# Fitting a minibinder to ribonuclease VapC

Our target is VapC, a ribonuclease from a family of toxins found in toxin–antitoxin systems. The site is mostly helical, mixing nonpolar and charged side chains, with a loop and a short strand alongside.

Here is the target's sequence: MVIIDTNIIIDHLRQRDKKDTDYMILARDSKSELAISVITLQELYSGSSTKKEEAEKLLLASIAPLKILPYTYEVSQFAGEIMRDSEKPIEFADAAIAATTIVYGGQLLTLDKKDFSHIKDLRIRE

And here is our starting binder, 65 residues long: QPRKLTERQLAAIAAFIKTYLDDGGDDADDDVGVDDKALVEVLIKFLSENPHVAAQVIEILKESQ

A model of the two together, with the target as the first chain:
């Protein structure tokens, strides 16, 4: 399973030529199950562009193939432990996405590998 | 278990596929729109792997006639 960070989806949505975005390459070629955290969905909908019908349709169509993973009791507890134990400040969403990735035994695809590189047991996809 | 999509997600899939099919009267050998074509290919792959979702999308497309 590959869990996709929010910045991968945002980058895809912003690109004029979408065929070679990291997201499209993964979605076209991957044999692994592709997923996002429900927290990524919240982040995407917080963007003001989703007020426009065409932008919302593009978002929904782009993420439709993705499994949306719940923010469960176990994930939320583990995300809190990651934030508590980290020497570096970690954003709420990054901790939630990292915890989701670890709990589901997956790999994280992200544009900002350095933001996650210190999290124990997190597998980052190259 | 079958993938479960919301009605909004199904409608969004159908809208992108319908736009591509309606433009199919244009020559498919010409550039149809690079971002739309790539997304439609991914959506078709997804639908081929999820026949219950494909059936729901097909019903939406039939209702648009």
């Amino acid at each position: 399973m590959v869990i996709i960070d929010t910045n991968i989806i945002i980058d895809h949505l912003r690109q004029r030529d979408k065929k070679d975005t990291d997201y499209m390459i993964l979605a076209r070629d991957s044999k692994s199950e592709l997923a996002i955290s429900v927290i990524t969905l919240q982040e995407l909908y917080s963007g003001s562009s989703t007020k426009k019908e065409e932008a919302e349709k593009l978002l929904l169509a782009s993420i439709a193939p993705l499994k949306i993973l719940p923010y469960t009791y176990e994930v939320s507890q583990f995300a809190g432990e990651i934030m508590r134990d980290s020497e570096k400040p970690i954003e709420f969403a990054d901790a939630a996405i990292a915890a989701t990735t670890i709990v589901y035994g997956g790999q994280l695809l992200t544009l900002d590998k350095k933001d996650f590189s210190h999290i124990k047991d997190l597998r980052i996809r190259e | 278990q079958p993938r479960k999509l919301t009605e909004r997600q199904l409608a969004a899939i159908a809208a992108f596929i319908k736009t591509y099919l309606d433009d199919g009267g244009d020559d498919a050998d010409d550039d149809v729109g690079v971002d739309d074509k790539a997304l439609v290919e991914v959506l078709i792959k997804f639908l081929s792997e999820n026949p219950h979702v494909a059936a729901q999308v097909i019903e939406i497309l039939k209702e648009s006639q």

Every structure we discuss is a computed model, and every outcome a prediction rather than a measurement. Each variant is built from, and compared with, the best design so far, which I call the reference.

## Around the target's Pro65 loop

We begin with Leu43→Met, in the binder's second helix, where leucine rests against the target's Ala61 and Pro65. If the binder takes on this substitution, its engagement is predicted to be severely impaired. The model no longer places it on the target with confidence. Methionine is also nonpolar, so the branched shape of leucine may be what matters.

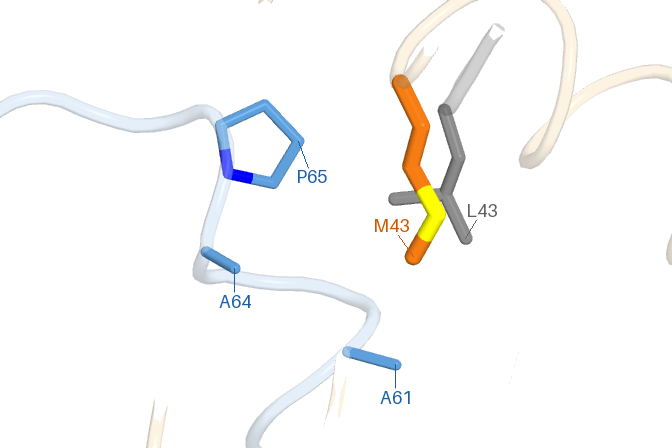
Leu43→Met, with the old side chain gray, the new one orange, and the target's Ala61, Ala64 and Pro65 blue. Throughout, dashed lines are the polar contacts of just the one model drawn; only those that persist from model to model count as bonds in the text.

Next come Arg3→Met and Ile13→Phe. The binder's Arg3, in a loop, hydrogen-bonds to the target backbone at Pro65 and Leu66 and lies against Lys67; Ile13, in its first helix, meets the target's Ala64. The predicted verdict: a large regression from the reference. No dependable complex emerges. Lost hydrogen bonds or the bulky ring could be responsible.

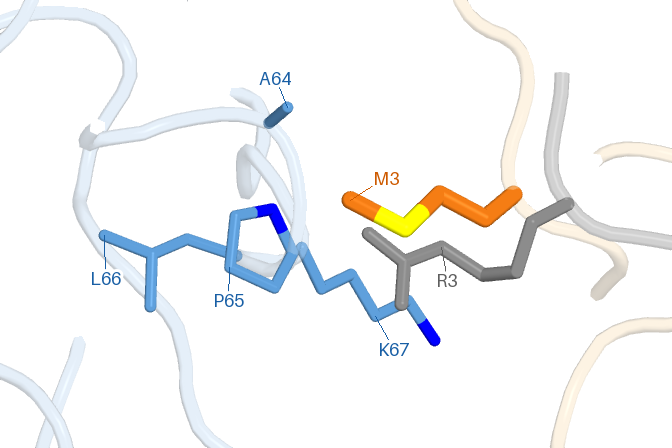
Arg3→Met beside the target's Ala64, Pro65, Leu66 and Lys67.

Now we pair Arg3→Gln with Leu43→Met, both replacing residues that touch the target's Pro65. The binder bearing them is predicted to fall far below the reference. Its position is uncertain, and since the methionine did that alone, we learn little about glutamine.

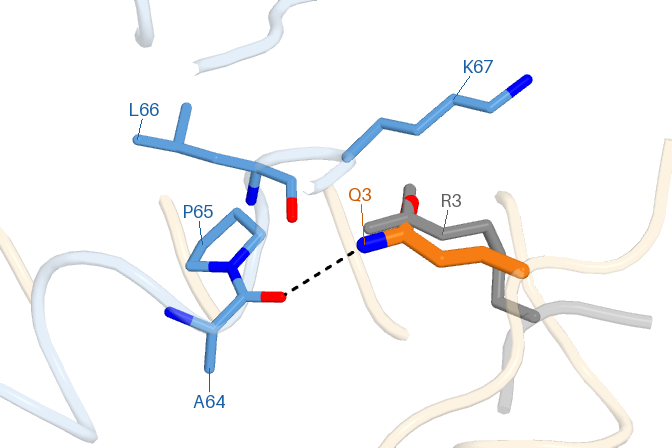
Arg3→Gln beside the target's Ala64, Pro65, Leu66 and Lys67.

## Across the target's helices

Take Asp35→Glu and Val42→Ala, both in the second helix. The aspartate touches the target's Lys18, and the valine its Met24 and Ala27. The expected effect is much weaker binding. The model finds no convincing arrangement. Alanine may leave a gap, though the longer acid could also contribute.

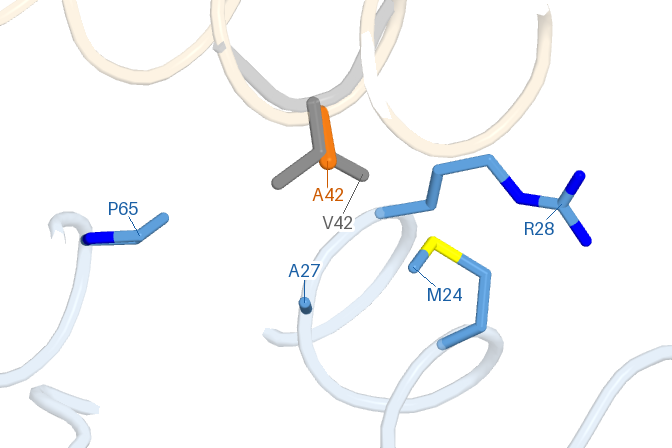
Val42→Ala with the target's Met24, Ala27, Arg28 and Pro65.

This variant combines Arg3→Gln, Ala12→Gln and Ala38→Asp. On the target, the arginine holds the Pro65 loop, the first alanine sits among Lys57, Leu60 and Ala61, and the second meets Lys19. Should these be adopted, the target is expected to be held far more weakly. The binder has no reliable placement, perhaps through crowding where an alanine sat, or loss of the arginine's bonds.

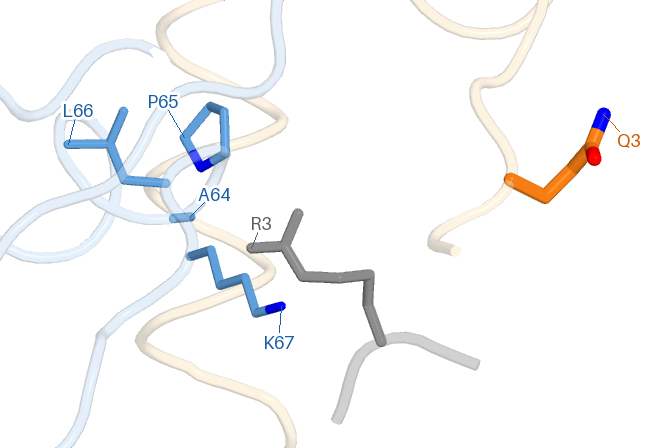
Arg3→Gln, overlaid on the earlier design's pose, with the target's Ala64, Pro65, Leu66 and Lys67.

Consider Ile13→Val, Phe16→Leu and Lys45→Arg. The isoleucine touches the target's Ala64, the phenylalanine covers its Lys57, Leu58 and Ala61, and the lysine hydrogen-bonds to its Ala27 backbone. With these substitutions, engagement is predicted to be enhanced, and this becomes our reference.

Val13 and Leu16 make less contact than their predecessors, but Arg45 bonds to the target backbone at both Ala27 and Arg28, and leans on Arg28. The binder's Leu39 gains the target's Met24 and Ser62, and its Val42 gains Pro65, while its Phe46 leaves Ala64. The second helix may be better seated, though we cannot credit any single substitution.

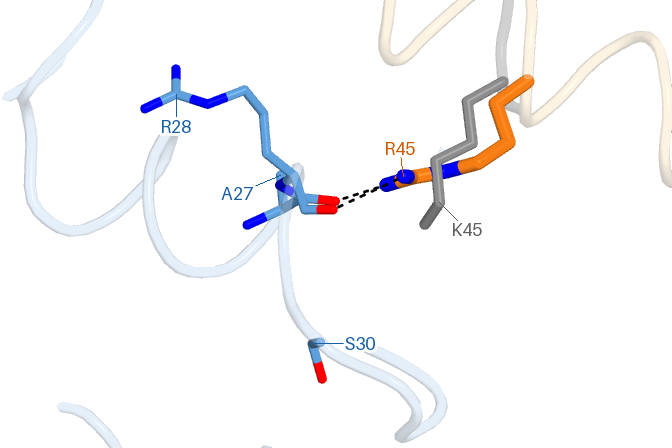
Lys45→Arg with the target's Ala27, Arg28 and Ser30.

Next are Ala12→Tyr and Phe46→Leu. The alanine now meets the target's Lys57 and Leu60, the phenylalanine its Pro65. The computed result: a steep drop from the reference. The complex becomes uncertain. Tyrosine may be too large for its space, or leucine a poor replacement for a ring against proline.

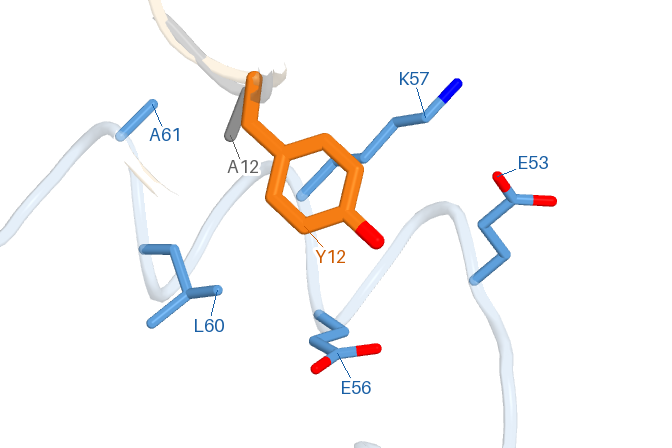
Ala12→Tyr among the target's Glu53, Glu56, Lys57, Leu60 and Ala61.

What about Val13→Leu with Val34→Glu? Val13 only grazes the target's Ala61 and Ala64, and Val34 has no lasting contact. This binder is predicted to underperform the reference badly. It cannot be placed reliably, and the old contacts are too sparse to explain why.

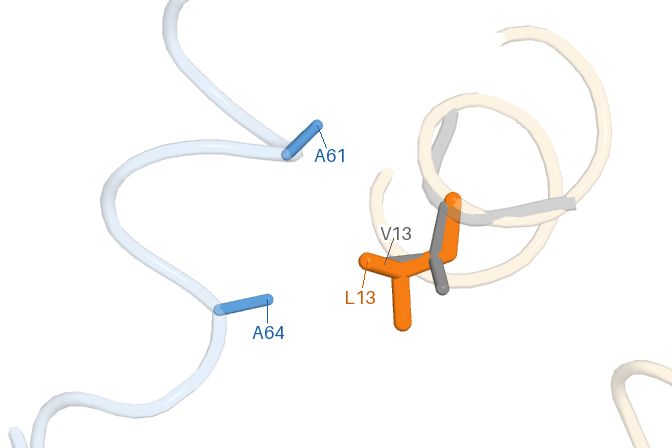
Val13→Leu near the target's Ala61 and Ala64.

Gln9→Glu changes a first-helix residue that brushes the target's Leu60, Ile63 and Ala64. The predicted effect is stronger binding, so we carry it forward. Glu9 settles against Leu60. The binder's Arg3 trades backbone bonds at the target's Ala64 and Pro65 for Ile63 and reaches Ile68, while its Leu16 eases off Ala61. The gain belongs to glutamate, but no new salt bridge appears, so a shift in seating may explain it.

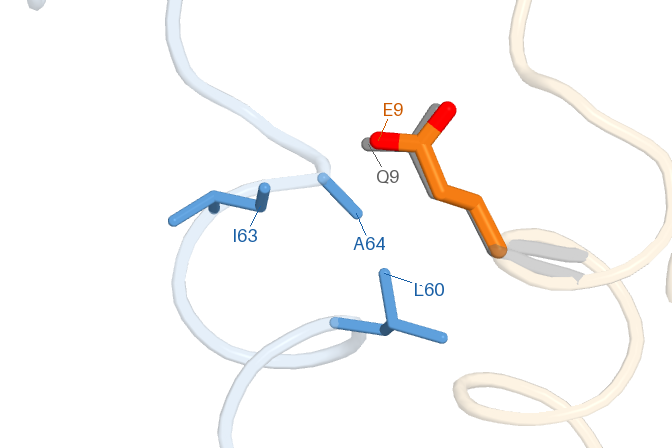
Gln9→Glu with the target's Leu60, Ile63 and Ala64.

Val32→Ile enlarges a second-helix residue with no regular target partner. Should it be adopted, the target is expected to be held about equally tightly, so we keep valine. Isoleucine just skims the target's Glu54, probably too lightly to matter.

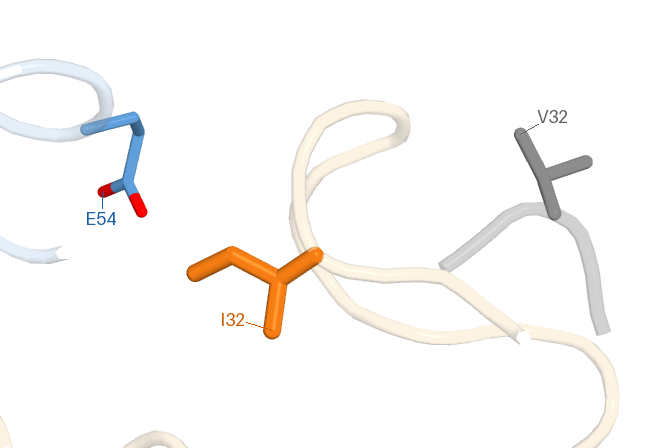
Val32→Ile near the target's Glu54, with the old binder overlaid on the new pose.

Now we try Leu16→Tyr with Val34→Glu. The leucine scarcely reaches the target's Ala61, and the valine has no consistent partner. If the binder takes on both, engagement is expected to improve, and we have a new reference.

Tyr16 spreads over the target's Lys57, Leu58 and Ala61, while Glu34 makes no persistent contact. The binder's Ala12, Ala15 and Asp35 gain the target's Ala61, Lys57 and Asp17 respectively, although its Leu39 loses Ser62 and its Val42 loses Met24. Restoring an aromatic ring is the plausible benefit. Tolerance of Glu34 here also casts suspicion on the earlier Val13→Leu.

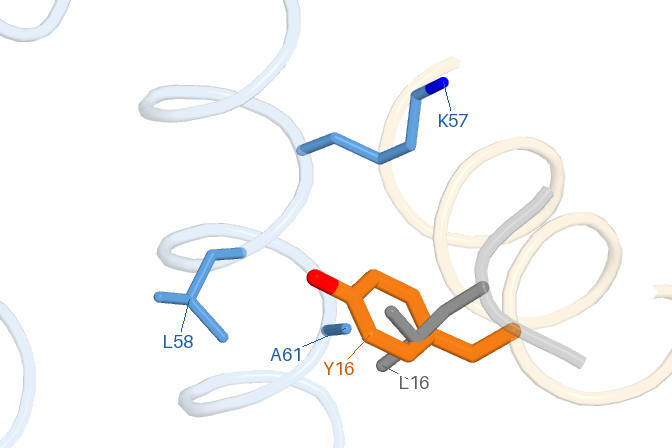
Leu16→Tyr against the target's Lys57, Leu58 and Ala61.

## The polar contacts and their neighbors

Here we combine Glu9→Ala, Tyr16→Asp and Arg45→Leu. The outgoing residues meet, respectively, the target's Leu60, its patch around Leu58, and its backbone at Ala27 and Arg28. The prediction: a major regression from the reference. No trustworthy complex forms in the model. Charge against a largely nonpolar patch could be costly, as could the lost packing and hydrogen bonds.

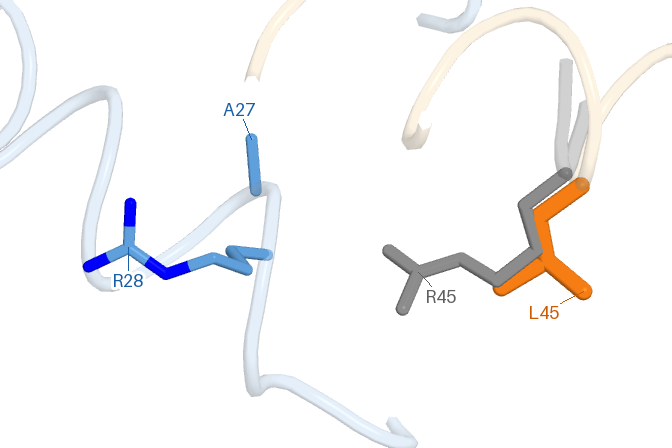
Arg45→Leu, overlaid on the earlier design's pose, with the target's Ala27 and Arg28.

Leu43→Asn and Arg45→Tyr replace the leucine against the target's Ala61 and Pro65 and the arginine bonded to its Ala27 and Arg28. The binder bearing them is computed to trail the reference by far. Asn43 exchanges packing for a hydrogen bond to the Ala61 backbone, Tyr45 finds no stable partner, and both binder helices lose other contacts. The new bond apparently cannot repay those losses.

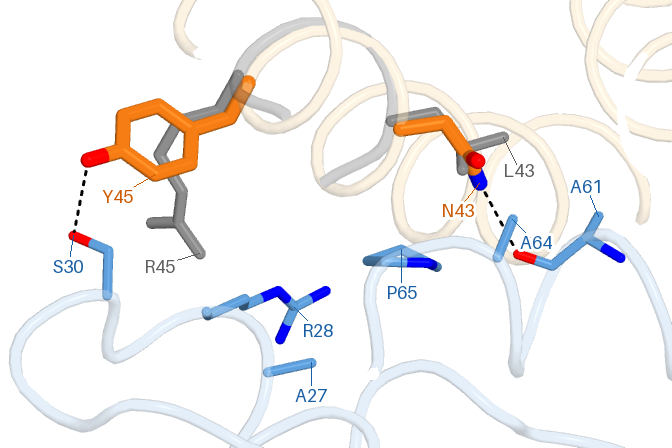
Leu43→Asn and Arg45→Tyr with the target's Ala27, Arg28, Ser30, Ala61, Ala64 and Pro65.

Next, Ala38→Glu and Arg45→Lys alter the alanine against the target's Lys19 and Met24, and that same arginine. Predicted binding gets neither stronger nor weaker, and the reference stands. Glu38 keeps alanine's partners, and Lys45 still bonds to the target's Arg28 backbone, which may be enough.

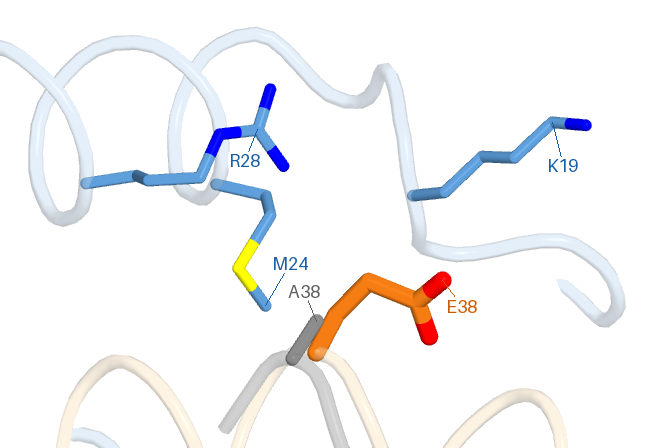
Ala38→Glu with the target's Lys19, Met24 and Arg28.

Then come Arg3→Gln and Arg8→Met. The binder's Arg3 now bonds to the target backbone at Ile63 and Leu66 and lies along Lys67 and Ile68; its Arg8 forms a salt bridge with the target's Glu56. Should both be adopted, the predicted hold is far weaker. Gln3 merely brushes Leu66 and Lys67, and Met8 rests on the target's Leu60 without the bridge. The binder's Glu9 and Ala15 lose their packing too, suggesting that one or both arginines position the first helix.

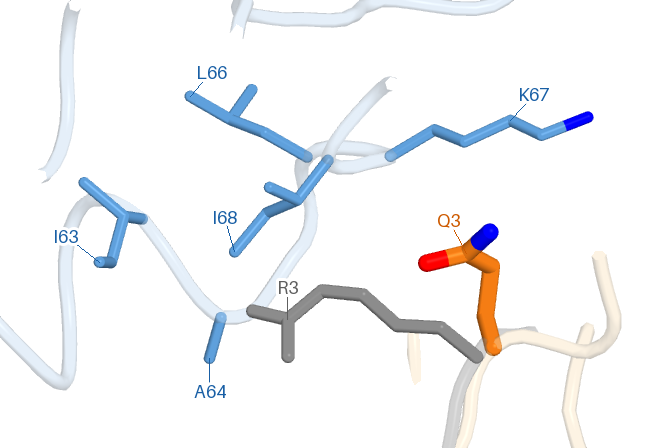
Arg3→Gln with the target's Ile63, Ala64, Leu66, Lys67 and Ile68.

Take Ala15→Asp with Asp36→Val. The alanine touches the target's Lys57, while Asp36 has no sustained contact. With this pair, engagement is predicted to be enhanced, and we keep both. Asp15 adds a salt bridge to its packing against Lys57, and Val36 still lacks a partner. The binder's Asp35 loses the target's Asp17, and its Asp31 comes near that like charge. The bridge plausibly outweighs these costs, though the valine may contribute.

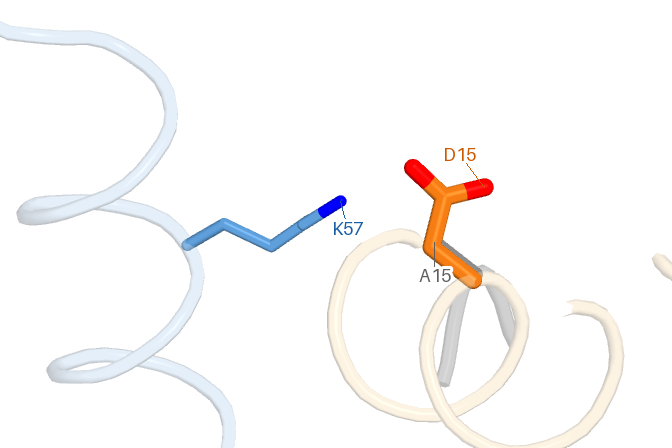
Ala15→Asp beside the target's Lys57.

## The whole interface

That variant is our best overall, predicted to bind far better than the start. It carries Gln9→Glu, Ile13→Val, Ala15→Asp, Phe16→Tyr, Val34→Glu, Asp36→Val and Lys45→Arg.

Here is its sequence: QPRKLTERELAAVADYIKTYLDDGGDDADDDVGEDVKALVEVLIRFLSENPHVAAQVIEILKESQ

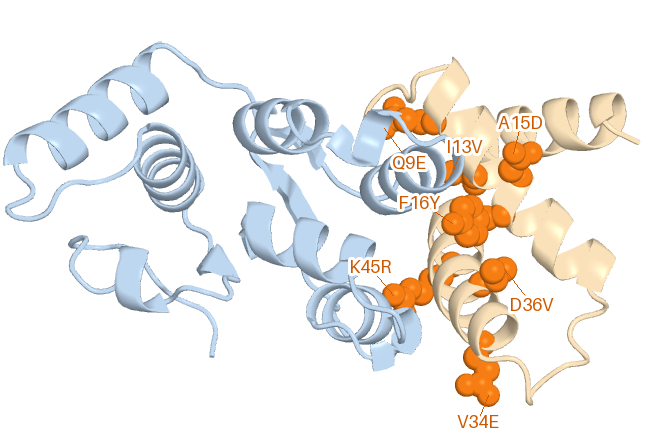
The final complex, with the target pale blue, the binder pale orange, and side chains that differ from the start as orange spheres.

So what does VapC want? The predictions favor a largely nonpolar center around the target's Ala61 and Pro65, met by a small residue at binder position 12, an aromatic ring at 16 (though leucine is tolerated), leucine at 43 and phenylalanine at 46. The binder's Leu39 and Val42 extend that surface to the target's Met24 and Ala27.

Around it, they favor long, positive hydrogen-bond donors for the target's backbone: arginine at binder position 3, and arginine or lysine at 45. They also favor glutamate at 9 and matched charges, with the binder's Arg8 facing the target's Glu56, Asp15 facing Lys57 and, in the final model, Glu34 facing Lys19.

The clearest thing to avoid is methionine at binder position 43. The other warnings come from combined substitutions and are less certain: bulk at 12, leucine or phenylalanine at 13, aspartate at 16, smaller residues at 42 or 46, asparagine at 43, and removing the positive side chains at 3, 8 or 45.